# Designing a minibinder against a tyrosine-rich helix on a Tat pathway signal sequence domain protein

The target is a Tat pathway signal sequence domain protein from Sphingopyxis, and the binder is an 82-residue minibinder built mainly from helices. Both the structures and the outcomes below were computed, by a model that scores predicted interfaces; nothing was measured, and whether any of these designs really binds is unknown.

Target sequence: MFLATLLLAANPVAKVPPPVTTAPRPITCSDDCISPVEAVTYASYLAPKAGIAGTFRMEVKAVGEQKGIYYLNSETDYRDRNCLTIAIPAAVMAELAEGEGLAAAEKRFKGRTIMVRGVAQRVKIAFFDDSGKPTDKYYYQVQIRIGQAAQIGPRVRQRGGFTYDGPASAQP

Starting design: MIFERKKLTNEEKIFFLDILYFYLKNHPEIFAETVRQRKKHEDKDSDIYQILSVIDENIDKKSTEELLELIEGMREYLRRKQ

## The chemical problem at this site

The site centres on one target helix, which presents T41, Y42, Y45 and L46, with the acid E38 further along it. Around the helix lie a loop containing D32, C33 and I34, a second loop containing P48, K49 and A50, and a strand containing I52 and A53. A binder therefore meets a greasy, partly aromatic surface with polar groups and charges at its margins. It has to fill the first without leaving the second badly matched.

In the starting design, helix 1 of the binder supplied most of the nonpolar contact. F15 packed on Y45, F16 and L20 on L46, Y23 on Y42 and L46, and I19 on T41, Y42, Y45 and L46 together. H27, in the loop between the helices, hydrogen-bonded to E38 and to the backbone of D32. On helix 2, the side chain of R38 hydrogen-bonded to the backbone of Y45 and lay against P48. The N-terminal loop added M1 and F3 near Y45, and I2 near R122 and Y140. Each trial below changed one residue of the best design so far.

## The Y42 edge, the P48 loop and the N-terminus

Trial 1 made the replacement F to M at position 22, on helix 1. Against the target, the variant was predicted to perform on par with the best design so far, which was kept. F22 had only grazed the target's Y42, whereas M22 packed against it, and the binder's N26 gained a hydrogen bond to E38. These additions brought no predicted benefit, and the contacts do not show why.

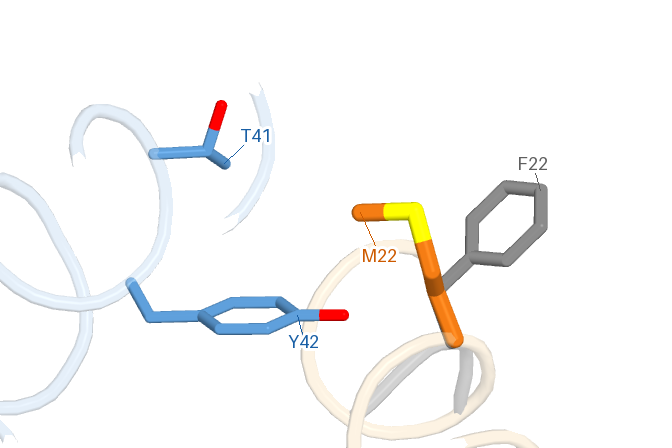
Close-up of F to M at position 22, with the old side chain in gray, the new one in orange and the target's T41 and Y42 in blue. Here and below, any dashes link polar atoms that lie close in one sampled model; the discussion ignores those that don't recur across predictions.

Trial 2 made the replacement R to N at position 38, on helix 2. The model predicted that it weakened the interface with the target, so R38 stayed. The arginine side chain had hydrogen-bonded to the backbone of Y45 and packed on P48. N38 did neither, touching A47 instead. Nearby, the binder's H41 now packed on A50 and E42 formed a salt bridge with K49, yet the predicted loss remained. A likely reason is that asparagine, polar but much shorter, could not replace what arginine did here.

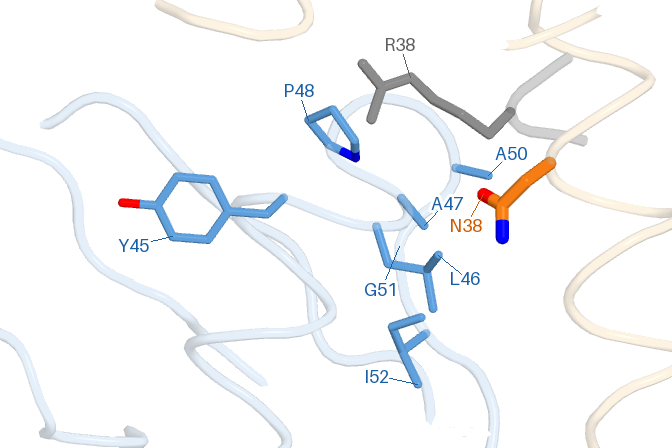
Close-up of R to N at position 38, with the target's Y45, L46, A47, P48, A50, G51 and I52.

Trial 3 made the replacement M to S at position 1, in the N-terminal loop. With serine in the sequence, affinity was predicted to be unchanged, and the best design so far stood. M1 had packed on Y45 and hydrogen-bonded to it through its own backbone. S1 kept only light contact with S44, Y45 and R122. Since a small polar residue served as well in the prediction, the methionine's contacts probably contributed little.

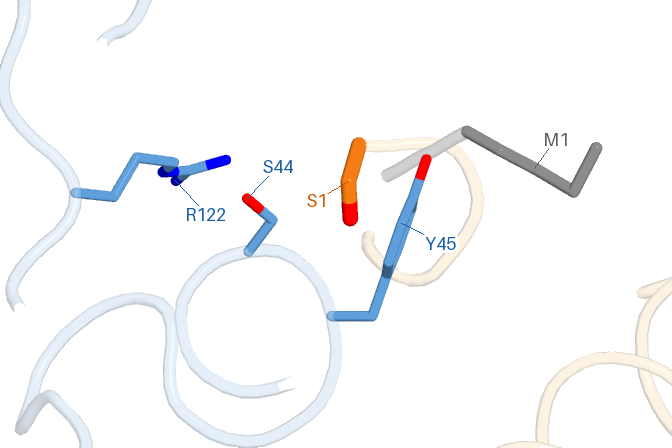
Close-up of M to S at position 1, with the old binder laid onto the new pose and the target's S44, Y45 and R122 drawn.

## The centre of helix 1 and its E38 edge

Trial 4 made the replacement I to R at position 19, on helix 1. It appeared strongly detrimental to predicted binding, and I19 was retained. The isoleucine had packed on T41, Y42, Y45 and L46. With R19 the model found no placement it could trust, so the arginine's own contacts cannot be described. The probable cause is a long, charged side chain put where a compact nonpolar one had been surrounded by target residues.

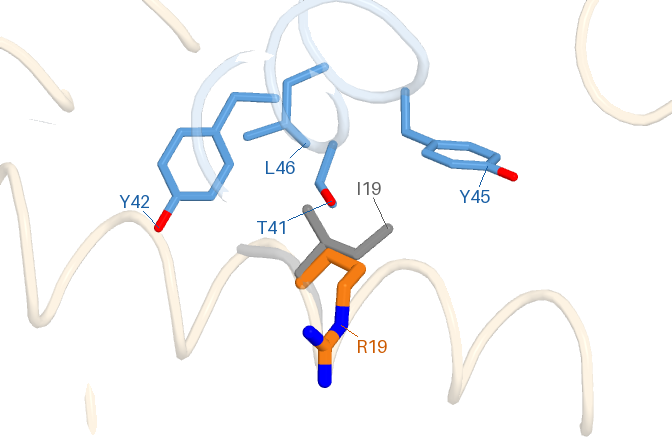
Close-up of I to R at position 19, with the variant laid onto the earlier design's pose and the target's T41, Y42, Y45 and L46 drawn.

Trial 5 returned to position 22 with the replacement F to D. Predicted binding improved over the best design so far, and D22 was carried forward. The phenylalanine had made only slight contact with Y42; the aspartate hydrogen-bonded to that residue. It also sat close to the target's E38, a pairing of like charges that would normally be unfavourable. The new hydrogen bond may have outweighed that cost, since a polar side chain can use the tyrosine's polar group in a way phenylalanine cannot.

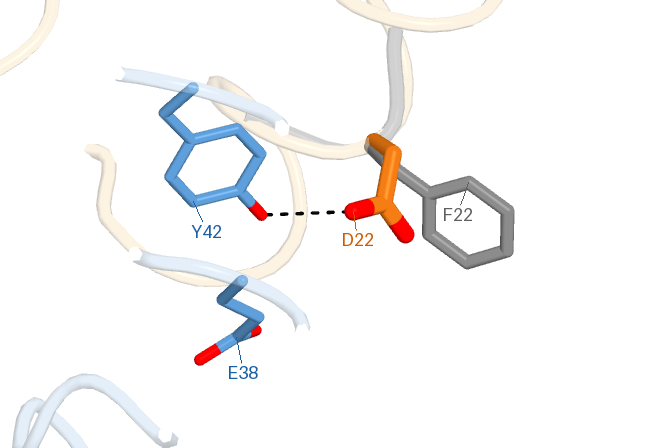
Close-up of F to D at position 22, with the target's E38 and Y42.

## Helix 2 over the neighbouring loop and strand

Trial 6 made the replacement I to L at position 30, on helix 2. The model estimated that it boosted binding, and L30 joined D22 in the best design so far. Both the old and the new side chain lay at the fringe of the target's I34 and A53, with only light contact. The two residues are equally greasy and differ only in where they branch, so a subtle difference in fit is possible, but the listed contacts do not explain the gain.

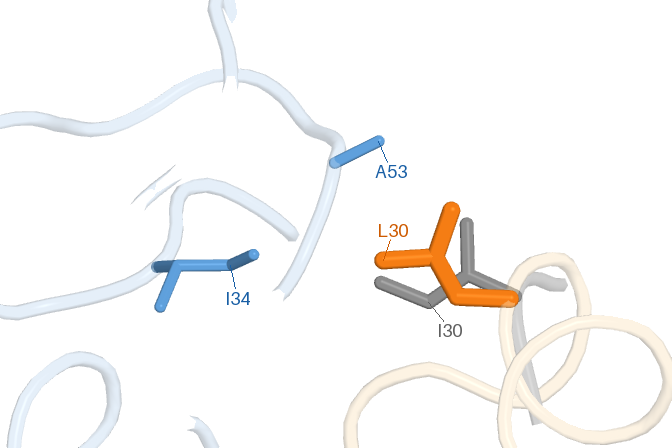
Close-up of I to L at position 30, with the target's I34 and A53.

Trial 7 made the replacement Q to S at position 37, also on helix 2. Against the target, this variant was predicted to perform on par with the best design so far, and Q37 was kept. Glutamine had touched A50 only lightly, and the smaller serine did the same. With so little contact on either side of the change, a shorter polar residue probably had little to lose.

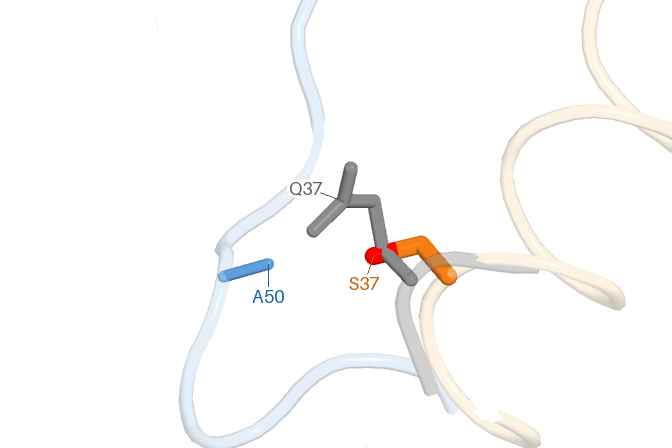
Close-up of Q to S at position 37, with the target's A50.

## Helix 1 against Y42 and L46, and the P48 loop again

Trial 8 made the replacement I to A at position 19. The model predicted a much weaker interface with the target, and I19 again stayed. The isoleucine's packing on T41, Y42, Y45 and L46 was at stake, and with A19 the model could not settle on a dependable pose. Alanine is nonpolar, so charge cannot be blamed this time. Its small size, leaving too little to fill the space, is the likelier reason.

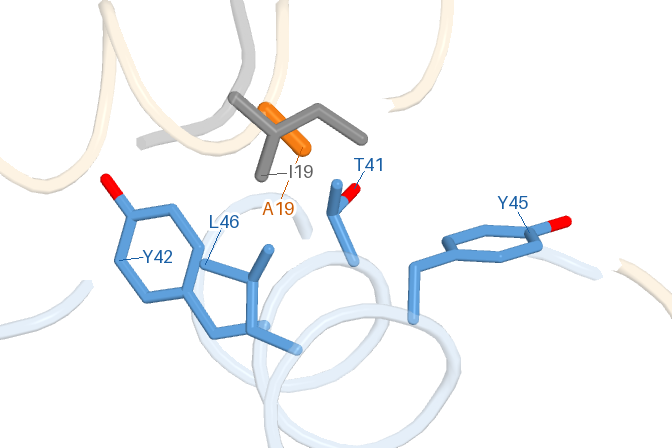
Close-up of I to A at position 19, with the target's T41, Y42, Y45 and L46.

Trial 9 made the replacement L to F at position 20, on helix 1. With phenylalanine in the sequence, affinity was predicted to be lower, and L20 was kept. Both residues packed on the target's L46, so the contact itself survived. The aromatic ring is bulkier than leucine's side chain and may have fitted less comfortably in the same place.

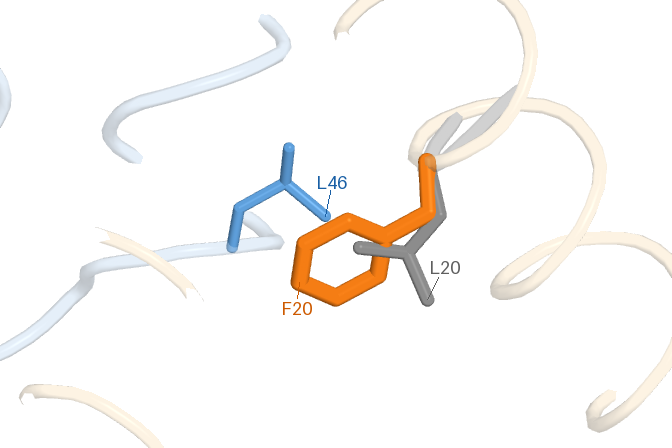
Close-up of L to F at position 20, with the old binder laid onto the new pose and the target's L46 drawn.

Trial 10 made the replacement R to Y at position 38. It appeared severely detrimental to predicted binding, and the arginine remained. In the best design so far, R38 hydrogen-bonded to the backbone of Y45 and L46 while packing on L46 and P48. Y38 kept the packing on both residues but lost the hydrogen bonds, and a new one from the binder's E4 to Y140 did not make up for them. Together with the asparagine result, this suggests that the arginine's polar link to the target backbone mattered, beyond simple coverage of P48.

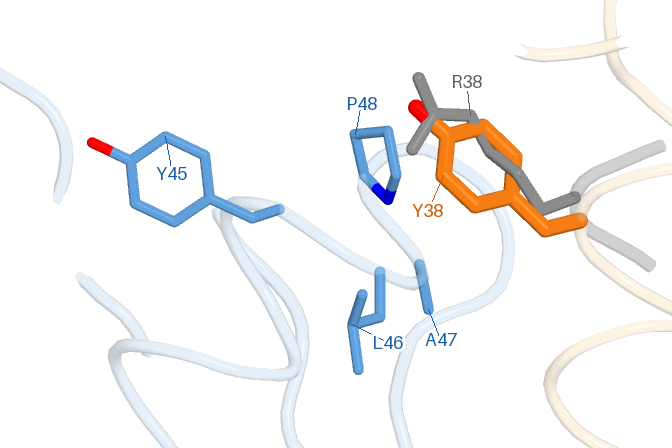
Close-up of R to Y at position 38, with the target's Y45, L46, A47 and P48.

## Position 22, position 19 and the inner side of helix 2

Trial 11 made the replacement D to S at position 22. Predicted binding deteriorated against the best design so far, and D22 was kept. Serine preserved the hydrogen bond to Y42 and removed the like charge near E38, so the contacts alone would have suggested an equal or better result. They do not explain the loss. The hydrogen bond to Y42 is evidently not the whole account of what aspartate did here.

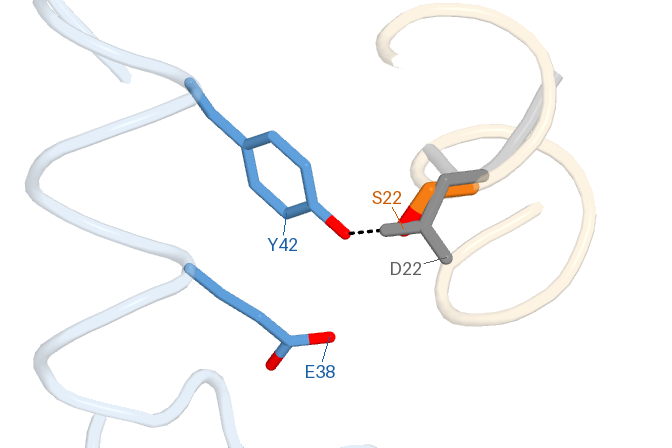
Close-up of D to S at position 22, with the target's E38 and Y42.

Trial 12 made the replacement I to L at position 19. The model estimated that it greatly diminished binding, and I19 stayed. Leucine still packed on T41, Y45 and L46 but no longer on Y42. The two side chains match in size and greasiness, so a difference in shape may have cost the Y42 contact, though losing one contact seems a modest explanation for so large a predicted drop.

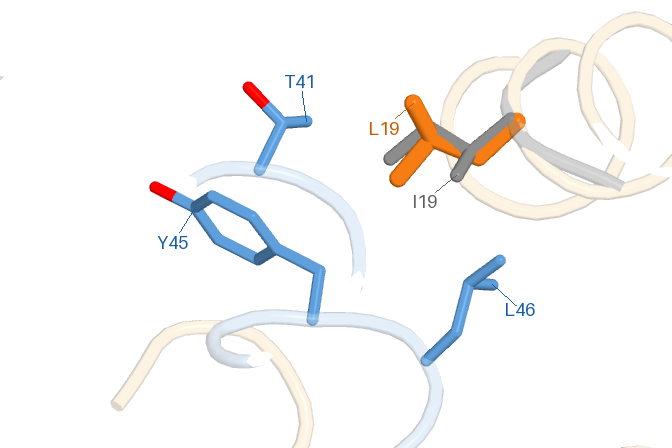
Close-up of I to L at position 19, with the old binder laid onto the new pose and the target's T41, Y45 and L46 drawn.

Trial 13 made the replacement T to E at position 34, on helix 2. Against the target, the variant was predicted to perform far worse than the best design so far, and T34 was kept. Threonine had rested lightly near L46, A47 and I52. With E34 there was no reliable pose to read. A plausible reason is that a larger, negatively charged side chain was poorly suited to these nonpolar neighbours.

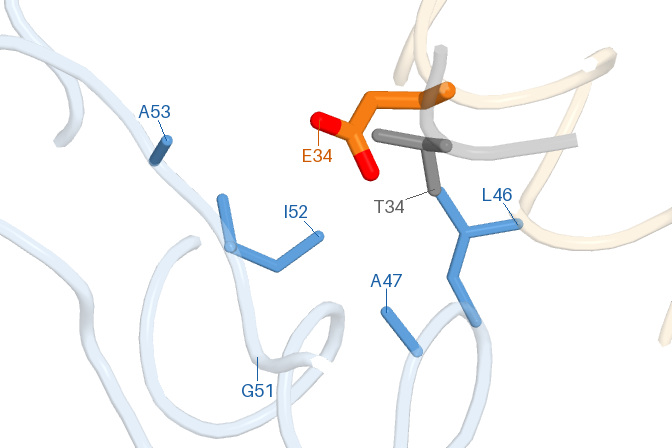
Close-up of T to E at position 34, with the target's L46, A47, G51, I52 and A53.

## Along helix 1

Trial 14 made the replacement I to K at position 14. The model predicted that it left the interface with the target intact, and the best design so far was unchanged. Neither isoleucine nor lysine held any lasting contact with the target. That probably explains why even a switch from greasy to positively charged had no predicted effect.

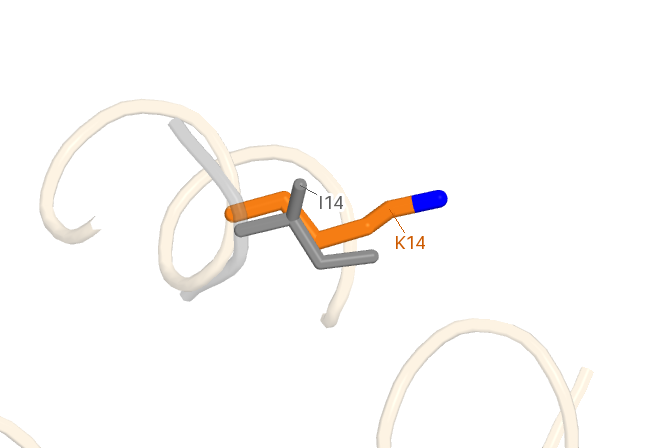
Close-up of I to K at position 14, where no target residue is close enough to be drawn.

Trial 15 made the replacement Y to M at position 23. With methionine in the sequence, affinity was predicted to be higher, and M23 was carried forward alongside D22 and L30. Tyrosine and methionine both packed on the target's Y42 and L46, so the contacts do not separate them. Methionine is slimmer and lacks the hydroxyl group, which may have suited this nonpolar patch better.

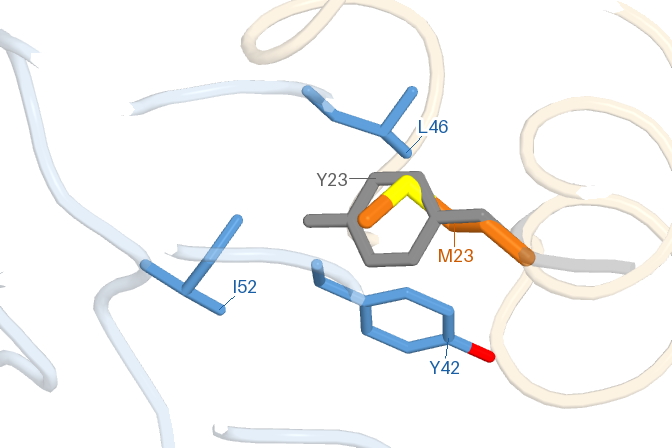
Close-up of Y to M at position 23, with the target's Y42, L46 and I52.

Trial 16 repeated the replacement I to L at position 19, now with M23 beside it. It appeared inconsequential for predicted binding, and I19 was retained. As before, leucine packed on T41, Y45 and L46 but not on Y42, and the binder's T34 also lost its packing on L46. The same replacement had looked very costly when Y23 was present. Its predicted effect therefore depended on the surrounding sequence, perhaps because the slimmer methionine tolerated leucine's shape more easily.

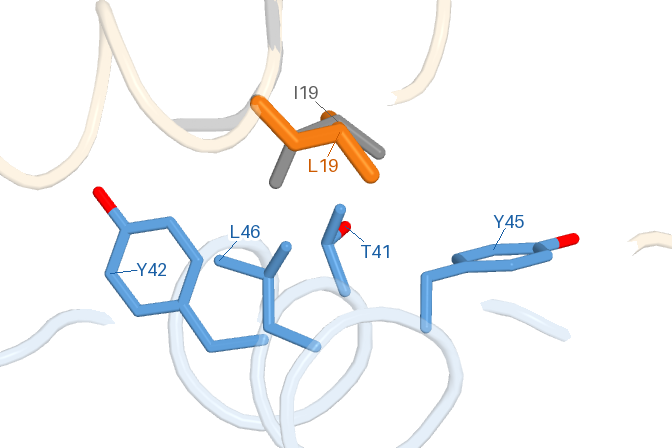
Close-up of I to L at position 19 in the design carrying M23, with the target's T41, Y42, Y45 and L46.

## The N-terminal loop

Trial 17 made the replacement F to R at position 3. Predicted binding held steady against the best design so far, which was not changed. F3 had packed on the target's Y45, while R3 made no lasting contact. Losing an aromatic contact without a predicted penalty suggests that this one added little to the interface.

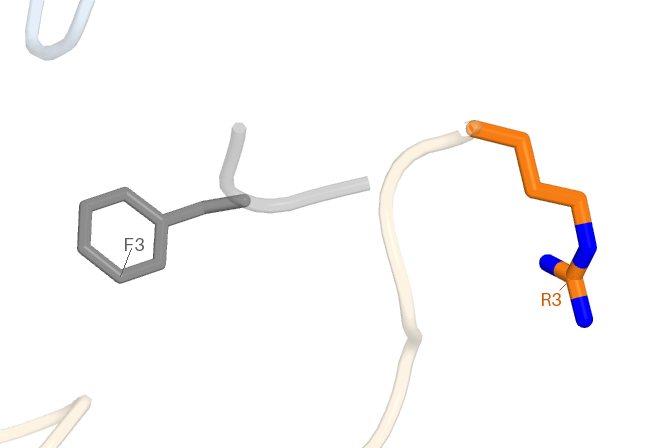
Close-up of F to R at position 3, with the old binder laid onto the new pose and no target residue close enough to be drawn.

Trial 18 made the replacement M to I at position 1. The model estimated that it did not change binding, and M1 was kept. The methionine had only brushed Y45, whereas I1 packed on Y140. One nonpolar residue had replaced another, and the shift in contact carried no predicted advantage.

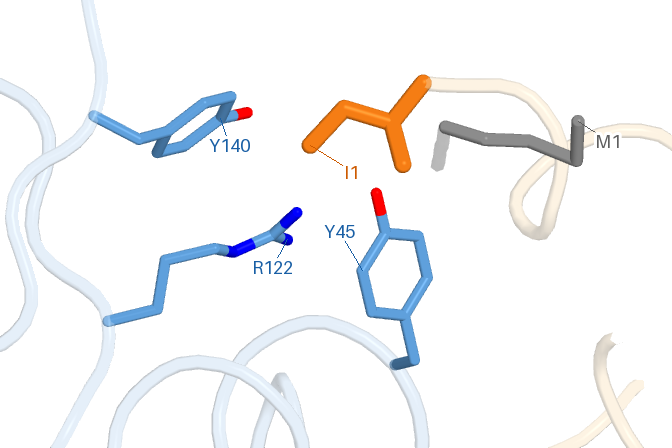
Close-up of M to I at position 1, with the old binder laid onto the new pose and the target's Y45, R122 and Y140 drawn.

## The final complex

The overall best was the design from trial 15, which differs from the start by F to D at position 22, I to L at position 30 and Y to M at position 23. It was predicted to bind far better than the starting design, and its modelled interface was confident.

Final design: MIFERKKLTNEEKIFFLDILYDMLKNHPELFAETVRQRKKHEDKDSDIYQILSVIDENIDKKSTEELLELIEGMREYLRRKQ

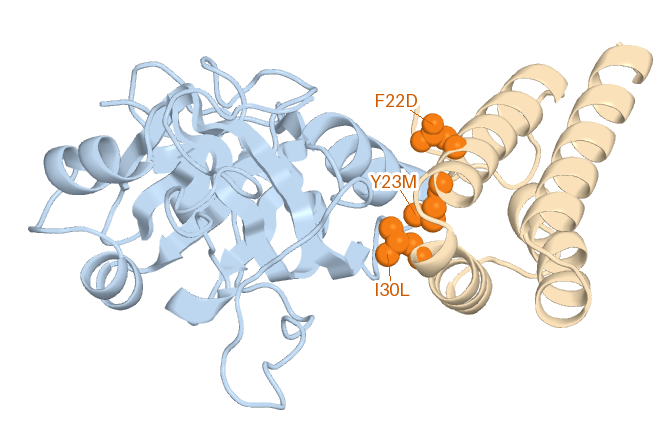
The whole final complex, with the target in pale blue, the binder in pale orange and the side chains that differ from the start shown as orange spheres.

## What this target wants from a binder

The predictions favor a nonpolar helix laid against T41, Y42, Y45 and L46. Position 19 is its centre and calls for a mid-sized, branched nonpolar side chain. Arginine and alanine were both predicted to be very costly there. Isoleucine is the safer choice, since leucine matched it only once M23 was in place. Leucine is favored over phenylalanine at position 20, and methionine over tyrosine at position 23, so more aromatic bulk against L46 is not automatically an advantage.

At the margins, the predictions favor particular polar groups. Arginine at position 38 should be kept: both replacements lost its hydrogen bonding to the target backbone, and tyrosine fared badly even while still covering P48. Aspartate is favored at position 22 over phenylalanine and serine, and methionine there only equalled phenylalanine. Its hydrogen bond to Y42 may help, but the serine result leaves the full reason open, and the closeness to E38 is no general licence to add acids. On helix 2, leucine is favored at position 30 for reasons the contacts do not reveal, and glutamate should be avoided at position 34, beside L46, A47 and I52.

Positions 1, 3, 14 and 37 tolerated the replacements tried, which makes them reasonable places to adjust other properties. F15, F16 and H27 also touch the target in the final model, but they were never varied, so their importance remains an assumption.